The target is a guanylate kinase-like domain-containing protein from a Patescibacteria bacterium, and the sequence used here may be just one domain of it.

Target sequence: MRLLISLSGRTGTQKDEILCELQRLTGVTRFARGETTKSIRHSDVRNVSWSHTKAAYEAMKTRGSFLWSTRYAGNDYGMSIDSLEFALANGRDELVIGLTSIVPSVAEQLQEAAESMKGGPVWYMPFYVLSAHESLMRRRWSTGLLYKDRRTPERLFEEKSWYQEARNSPVCFQFVRNNVSPEHTARRILHRLGIQPLS

The binder is a nanobody of 120 residues, numbered sequentially along its chain, which starts as: EVQLVESGGGLVQAGGSLRLSCAASGFTFSPAFFYWYRQAPGKEREWVAAINNFGRTQYADSVKGRFTISRDNSKNTVYLQMNSLKPEDTAVYYCNVQDAINVRDPRNYWGQGTQVTVSS

A model of the two together, with the target as the first chain:
Amino acid sequence: MRLLISLSGRTGTQKDEILCELQRLTGVTRFARGETTKSIRHSDVRNVSWSHTKAAYEAMKTRGSFLWSTRYAGNDYGMSIDSLEFALANGRDELVIGLTSIVPSVAEQLQEAAESMKGGPVWYMPFYVLSAHESLMRRRWSTGLLYKDRRTPERLFEEKSWYQEARNSPVCFQFVRNNVSPEHTARRILHRLGIQPLS
Amino acid sequence: EVQLVESGGGLVQAGGSLRLSCAASGFTFSPAFFYWYRQAPGKEREWVAAINNFGRTQYADSVKGRFTISRDNSKNTVYLQMNSLKPEDTAVYYCNVQDAINVRDPRNYWGQGTQVTVSS
Repeated sequence: MRLLISLSGRTGTQKDEILCELQRLTGVTRFARGETTKSIRHSDVRNVSWSHTKAAYEAMKTRGSFLWSTRYAGNDYGMSIDSLEFALANGRDELVIGLTSIVPSVAEQLQEAAESMKGGPVWYMPFYVLSAHESLMRRRWSTGLLYKDRRTPERLFEEKSWYQEARNSPVCFQFVRNNVSPEHTARRILHRLGIQPLS
Repeated sequence: EVQLVESGGGLVQAGGSLRLSCAASGFTFSPAFFYWYRQAPGKEREWVAAINNFGRTQYADSVKGRFTISRDNSKNTVYLQMNSLKPEDTAVYYCNVQDAINVRDPRNYWGQGTQVTVSS
């Protein structure tokens, strides 16, 4: 069985922490790492993305290396065929789980790429993470934190449609709340998939 | 004990239809993922169709648009509706469960198969 699990959600939903808990709880998962021009920071989960210079990213794009490429908040984001193949390689294992993070608008492209892979079916399982949605959005807007954070106003604007994009998507996103901890959310995801964690 | 029992195979003329059934027992049906494979004489077993626990389906390119996999959780049964059959569809068809319930011991069980023969 080959599974590809994607997490989507707005900034502050702890998607990367949830992905790390999924990897820890299963022991058999590999990241389909995204390609980005965003700089890696100390708080970033290092296994989720490869950071590139703008020149290197454009060279990859010109060579046709990307399944999809998008731009938001001043940065480029994409996924290479090689990253997806790495995460889902080794069709001899009884269970292969790939993990990734995406924006909702590319979910159809990711599903098509996964379903086109050789060696039998790949099940694409898209999840949209709802944080304390009202509290997060109200706090960010009402306190003026987003207007004082030089990155946040423009990024939050671009994320404004993501919930509706996921709801209306033909790939049928599963919606989960991150209202306790990343571990509890990861366990809920595995439960919905019928997967017993290691412990 | 886990059992998968296929039925509904037989001899059919090209352009005809058959419906295969797979009755499952000995495990929890609803969370499981089900697969149809086929094996023609002298060839390797090939994947045909699959259905997950949410009811989503996938098909091999050779059968897409002609075959439909479905499941009935109330009857613990998986179906393969085969339309517009061709002589190259002649094979033994196997029901398979590939289950990720336990990441240390993933289940992979096979039925005994049912013969489908498509004549010109």

The site is largely nonpolar. It spans the target's strand residues M1, L3, L95, W123 and M125, the loop residue P121, and the C-terminal stretch from R192 to L198. All structures and binding outcomes here are computed predictions, and none comes from an experiment. Each round mutates the best design so far, called the template.

What does T57Y do in CDR2, where the threonine only grazes the target's W123? Predicted binding is essentially unchanged, and the template stays. The tyrosine also just brushes W123, so its extra bulk seems to find no use.

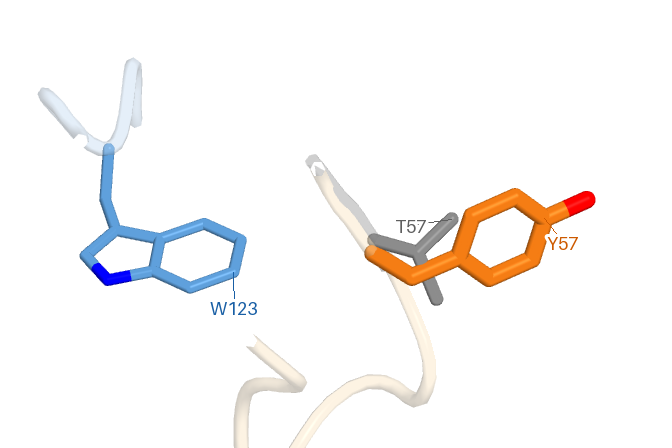
T57Y is shown beside the target's W123, with the old side chain gray, the new one orange and the target blue. Dashes in these pictures mark polar contacts in a single prediction; some don't hold up in repeat predictions, and the text doesn't count them.

In CDR1, Y35 rests against the target's P121 and hydrogen-bonds to W123, so how does Y35S fare? It ranks worse and is dropped. Serine makes no lasting contact with the target, probably because it is too short to reach either partner.

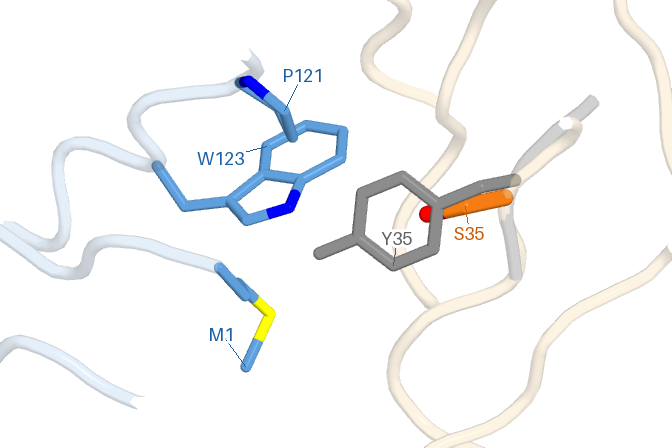
Y35S is shown with the target's M1, P121 and W123.

What about I101A+V103I in CDR3, where I101 shares a backbone hydrogen bond with the target's Q196 and V103 lies against T26, L95 and L198? The pair is predicted to boost binding and enters the template. A101 only skims the target's G194 and Q196, while I103 meets T26, V28, L95 and I195. The larger isoleucine may fill this nonpolar patch better, although neither mutation is tested alone.

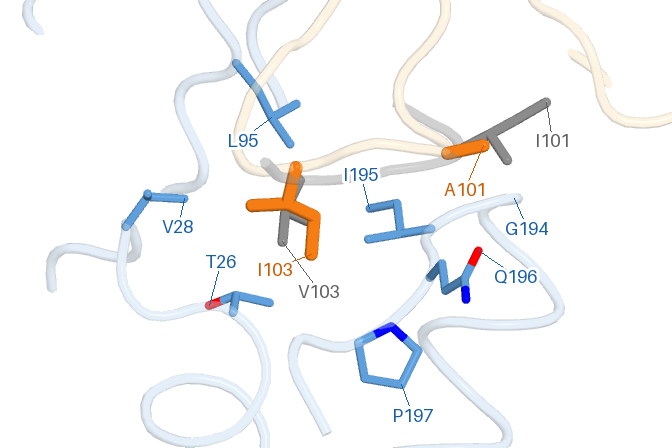
I101A+V103I is shown with target residues including T26, V28, L95, I195 and Q196.

The binder's F33, A50 and N52 all touch the target's W123, and F33 also reaches M1 and L3. What follows from F33K+A50H+N52Y? The variant ranks far worse and is discarded. It cannot be placed on the target with confidence, so its contacts are unknown. Adding charge and bulk around the tryptophan plausibly spoils the fit, but no single mutation can be blamed.

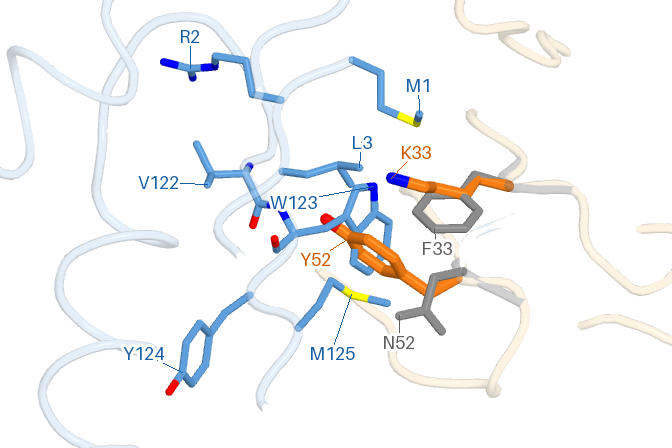
F33K and N52Y are laid onto the template's pose near the target's M1, L3, W123 and M125.

How does Y35A+F54Y+N108A compare, given that Y35 engages the target's P121 and W123, F54 leans on M125 and Q174, and N108 in CDR3 has no regular partner? It is computed to be strongly unfavorable, and the template stands. Y54 keeps the old contacts and adds hydrogen bonds to the target's Q174 and R192 backbone, and A108 grazes D93 and E94. However, A35 loses touch with the target, and CDR3 gives up contacts with L95 and V28. Given the Y35S result, losing that tyrosine is a likely contributor.

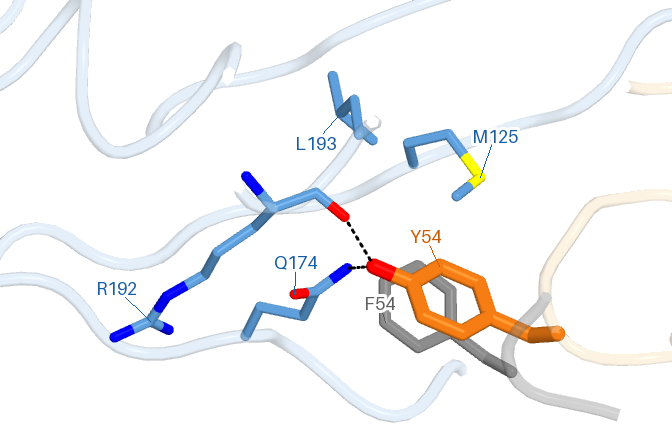
F54Y is shown with the target's M125, Q174, R192 and L193.

A100 in CDR3 sits against the target's L95, so what happens with A100L? It is predicted to diminish binding and is not kept. The leucine reaches the target's M1 and I195 as well as L95, an apparently suitable set of contacts that leaves the result unexplained.

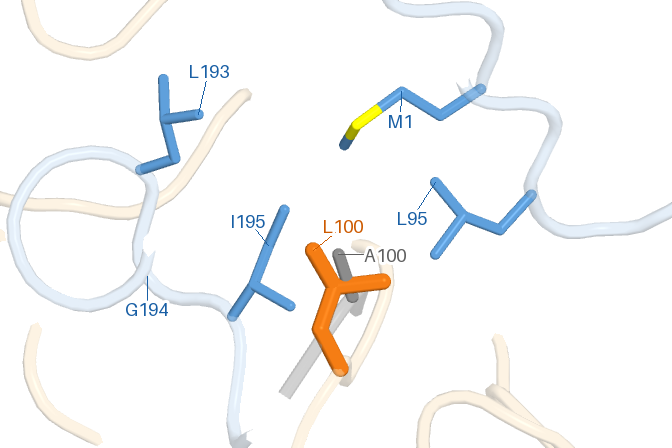
A100L is shown with target residues including M1, L95 and I195.

In CDR2, N53 hydrogen-bonds to the backbone of the target's R192, while R56 touches Q111 and forms a salt bridge with E115. Where does N53L+R56Q rank? It ranks worse, leaving the template as it is. L53 only brushes the target's R192, and Q56 skims W123, M125 and V171. The binder's Q58 also parts from E115, though A101 gains a backbone hydrogen bond with Q196. Losing the salt bridge may be the cost, but this round cannot separate the two mutations.

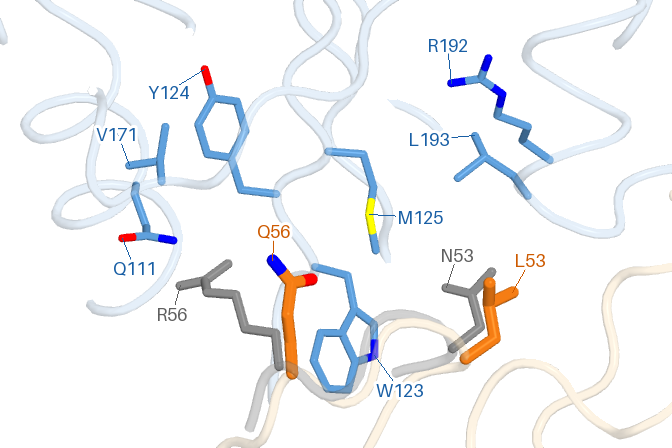
N53L+R56Q is shown with target residues including Q111, W123, M125, V171 and R192.

What comes of P31I+A100L+R107L, when A100 touches the target's L95 and neither P31 in CDR1 nor R107 in CDR3 makes a lasting contact? The combination is computed to be favorable, and all three mutations are carried forward. I31 settles against the target's G194, while L107 still has no partner. L100 contacts M1, L3, L95 and I195 and shares a backbone hydrogen bond with Q196. Elsewhere, the binder's F54 gains L193 and its I103 loses I195. Since A100L alone is unfavorable, the gain depends on at least one companion, perhaps I31 steadying the target's C-terminal stretch.

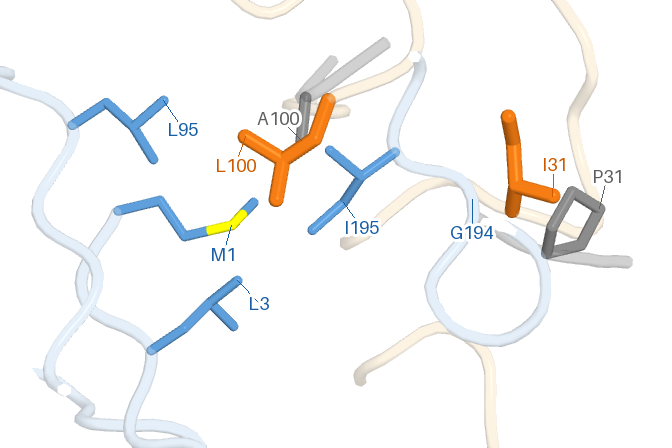
P31I and A100L are shown with the target's M1, L3, L95, G194 and I195.

With R56 paired to the target's E115 and N102 in CDR3 unengaged, what is the effect of R56V+N102Q? The variant ranks worse and is set aside. V56 merely grazes the target's W123. Q102 hydrogen-bonds to Q196, but L100 loses its own bond to that target residue, and I103 trades L198 for I195. The missing salt bridge is again a suspect, alongside these shifts in CDR3.

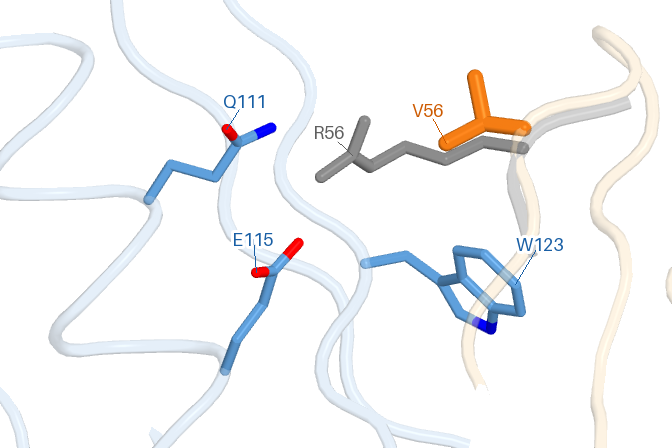
R56V is shown with the target's Q111, E115 and W123.

F33 covers the target's M1, L3, W123 and M125, and R56 bridges to E115, so how does F33R+R56K do? It is predicted to diminish binding sharply, and the template holds. K56 preserves the salt bridge. R33 hydrogen-bonds to the target's L193 backbone but keeps only M1 of the ring's partners, and the binder's L100 loses L3. Position 33 is the likelier cause, since a charged group is a poor substitute for an aromatic ring on a greasy surface.

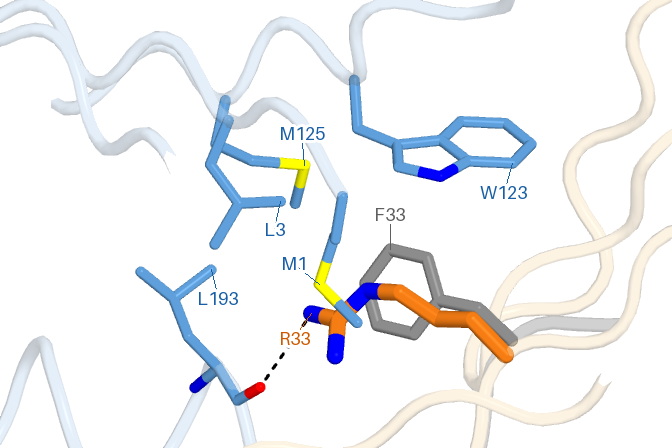
F33R is shown with the target's M1, L3, W123, M125 and L193.

What does N53H+F54L bring, where N53 now only skims the target's M125, R192 and L193, and F54 rests on M125, Q174 and L193? It ranks about level with the template, which is retained. H53 hydrogen-bonds to the R192 backbone and leans on L193, whereas L54 just brushes Q174. A gain at one position may offset a loss at the other.

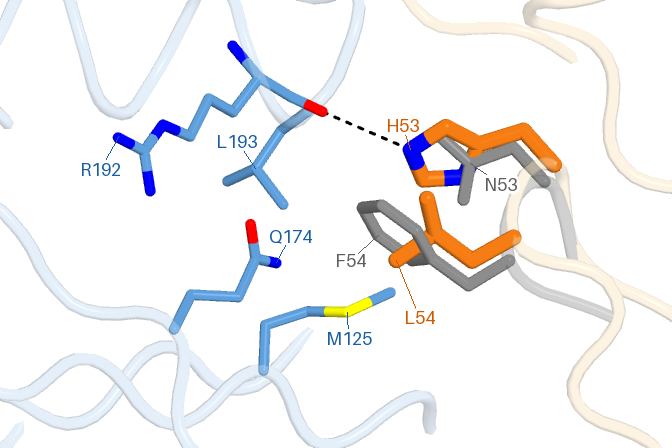
N53H+F54L is shown with the target's M125, Q174, R192 and L193.

Q58 in CDR2 lies against the target's E115, P121 and W123 and hydrogen-bonds to the V122 backbone. How does Q58Y turn out? It is computed to be highly unfavorable and is rejected. The tyrosine touches E115, V122 and W123 and bonds to the backbones of V122 and Y124, so its own contacts hardly explain the drop. The binder's F33 loses L3 and its A50 loses P121 while other contacts form, suggesting that the ring shifts how the nanobody sits.

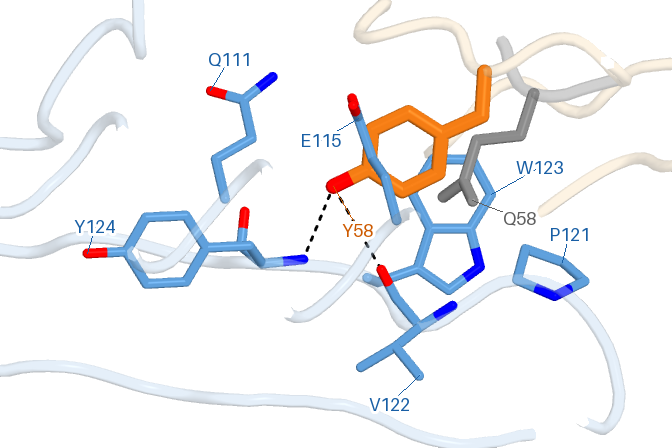
Q58Y is shown with target residues including E115, P121, V122, W123 and Y124.

And N53L by itself, replacing an asparagine in glancing contact with the target's M125, R192 and L193? This ranks better and becomes the template. L53 nestles against L193, and the binder's P106 gains L95, although contacts with the target's L3, P121 and V28 lapse elsewhere. A leucine pair probably serves better than a loosely engaged amide. That points toward R56Q as the liability in N53L+R56Q, though the template in that round is different, with N53 still hydrogen-bonded.

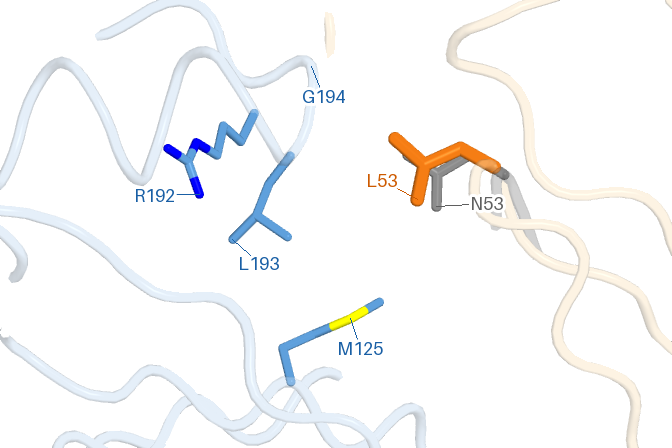
N53L is shown with the target's M125, R192, L193 and G194.

F54 contacts the target's M125, Q174 and L193, D99 in CDR3 grazes M1, and I103 lies on T26, L95 and L198. What does F54L+D99S+I103L do? Predicted binding hardly moves, and the mutations are not adopted. L54 only skims M125 and Q174, and S99 has no regular partner. L103 meets T26, I195 and L198. The binder's R104 gains a hydrogen bond to the L198 backbone, while its P106 loses L95. These changes may be individually small or may cancel.

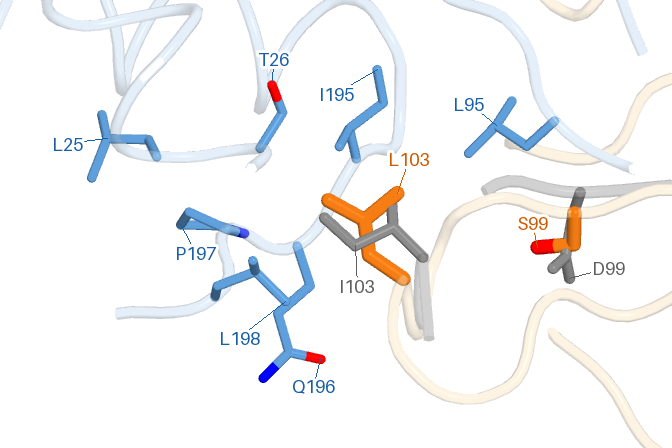
D99S and I103L are shown with target residues including T26, L95, I195 and L198.

A50 in CDR2 sits against the target's W123, so what is the result of A50D? It is predicted to diminish binding greatly and is not kept. No reliable arrangement of the complex emerges. Aspartate probably forces a larger, charged group against the tryptophan, where it would shed water without a compensating partner.

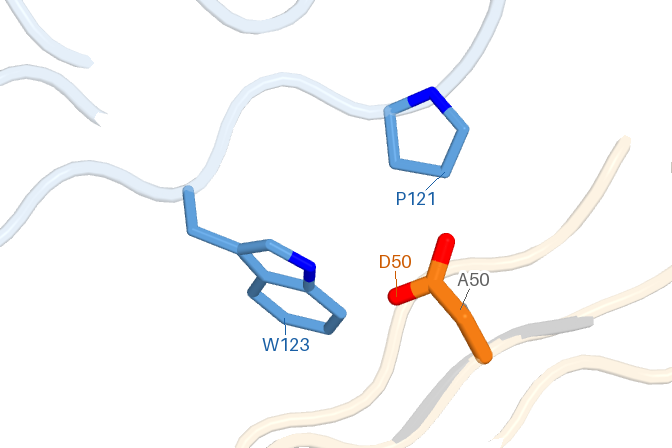
A50D is laid onto the template's pose beside the target's P121 and W123.

The best design overall carries P31I+N53L+A100L+I101A+V103I+R107L. It ranks far better than the start, and its interface is predicted with confidence.

Final sequence: EVQLVESGGGLVQAGGSLRLSCAASGFTFSIAFFYWYRQAPGKEREWVAAINLFGRTQYADSVKGRFTISRDNSKNTVYLQMNSLKPEDTAVYYCNVQDLANIRDPLNYWGQGTQVTVSS

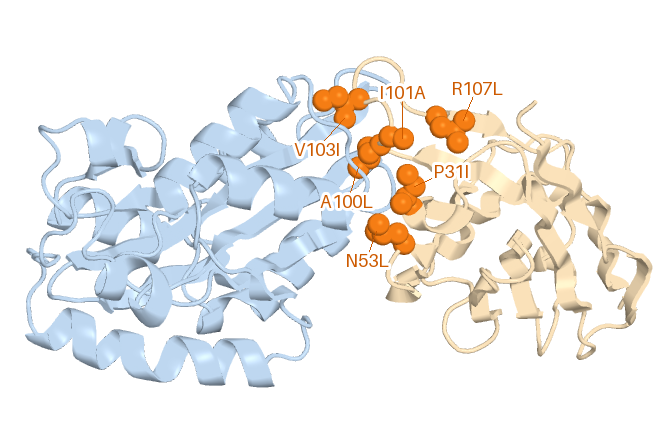
The final complex is shown with the target pale blue, the binder pale orange and the side chains that differ from the start as orange spheres.

The predictions favor a binder that surrounds the target's W123 and its neighbors with an aromatic F33, a hydrogen-bonding Y35, a small A50 and a glutamine at 58. A positive residue at 56, facing the target's E115, also appears useful, though it is never varied alone. Toward the target's L95 and C-terminal stretch, they favor aliphatic side chains: leucine at 53 and, as parts of combinations, I31, L100 and I103. Positions 54 and 57 seem more tolerant. The changes to avoid are shortening Y35, placing aspartate at 50 or tyrosine at 58, introducing L100 without its companions and, probably, putting a positive charge at 33.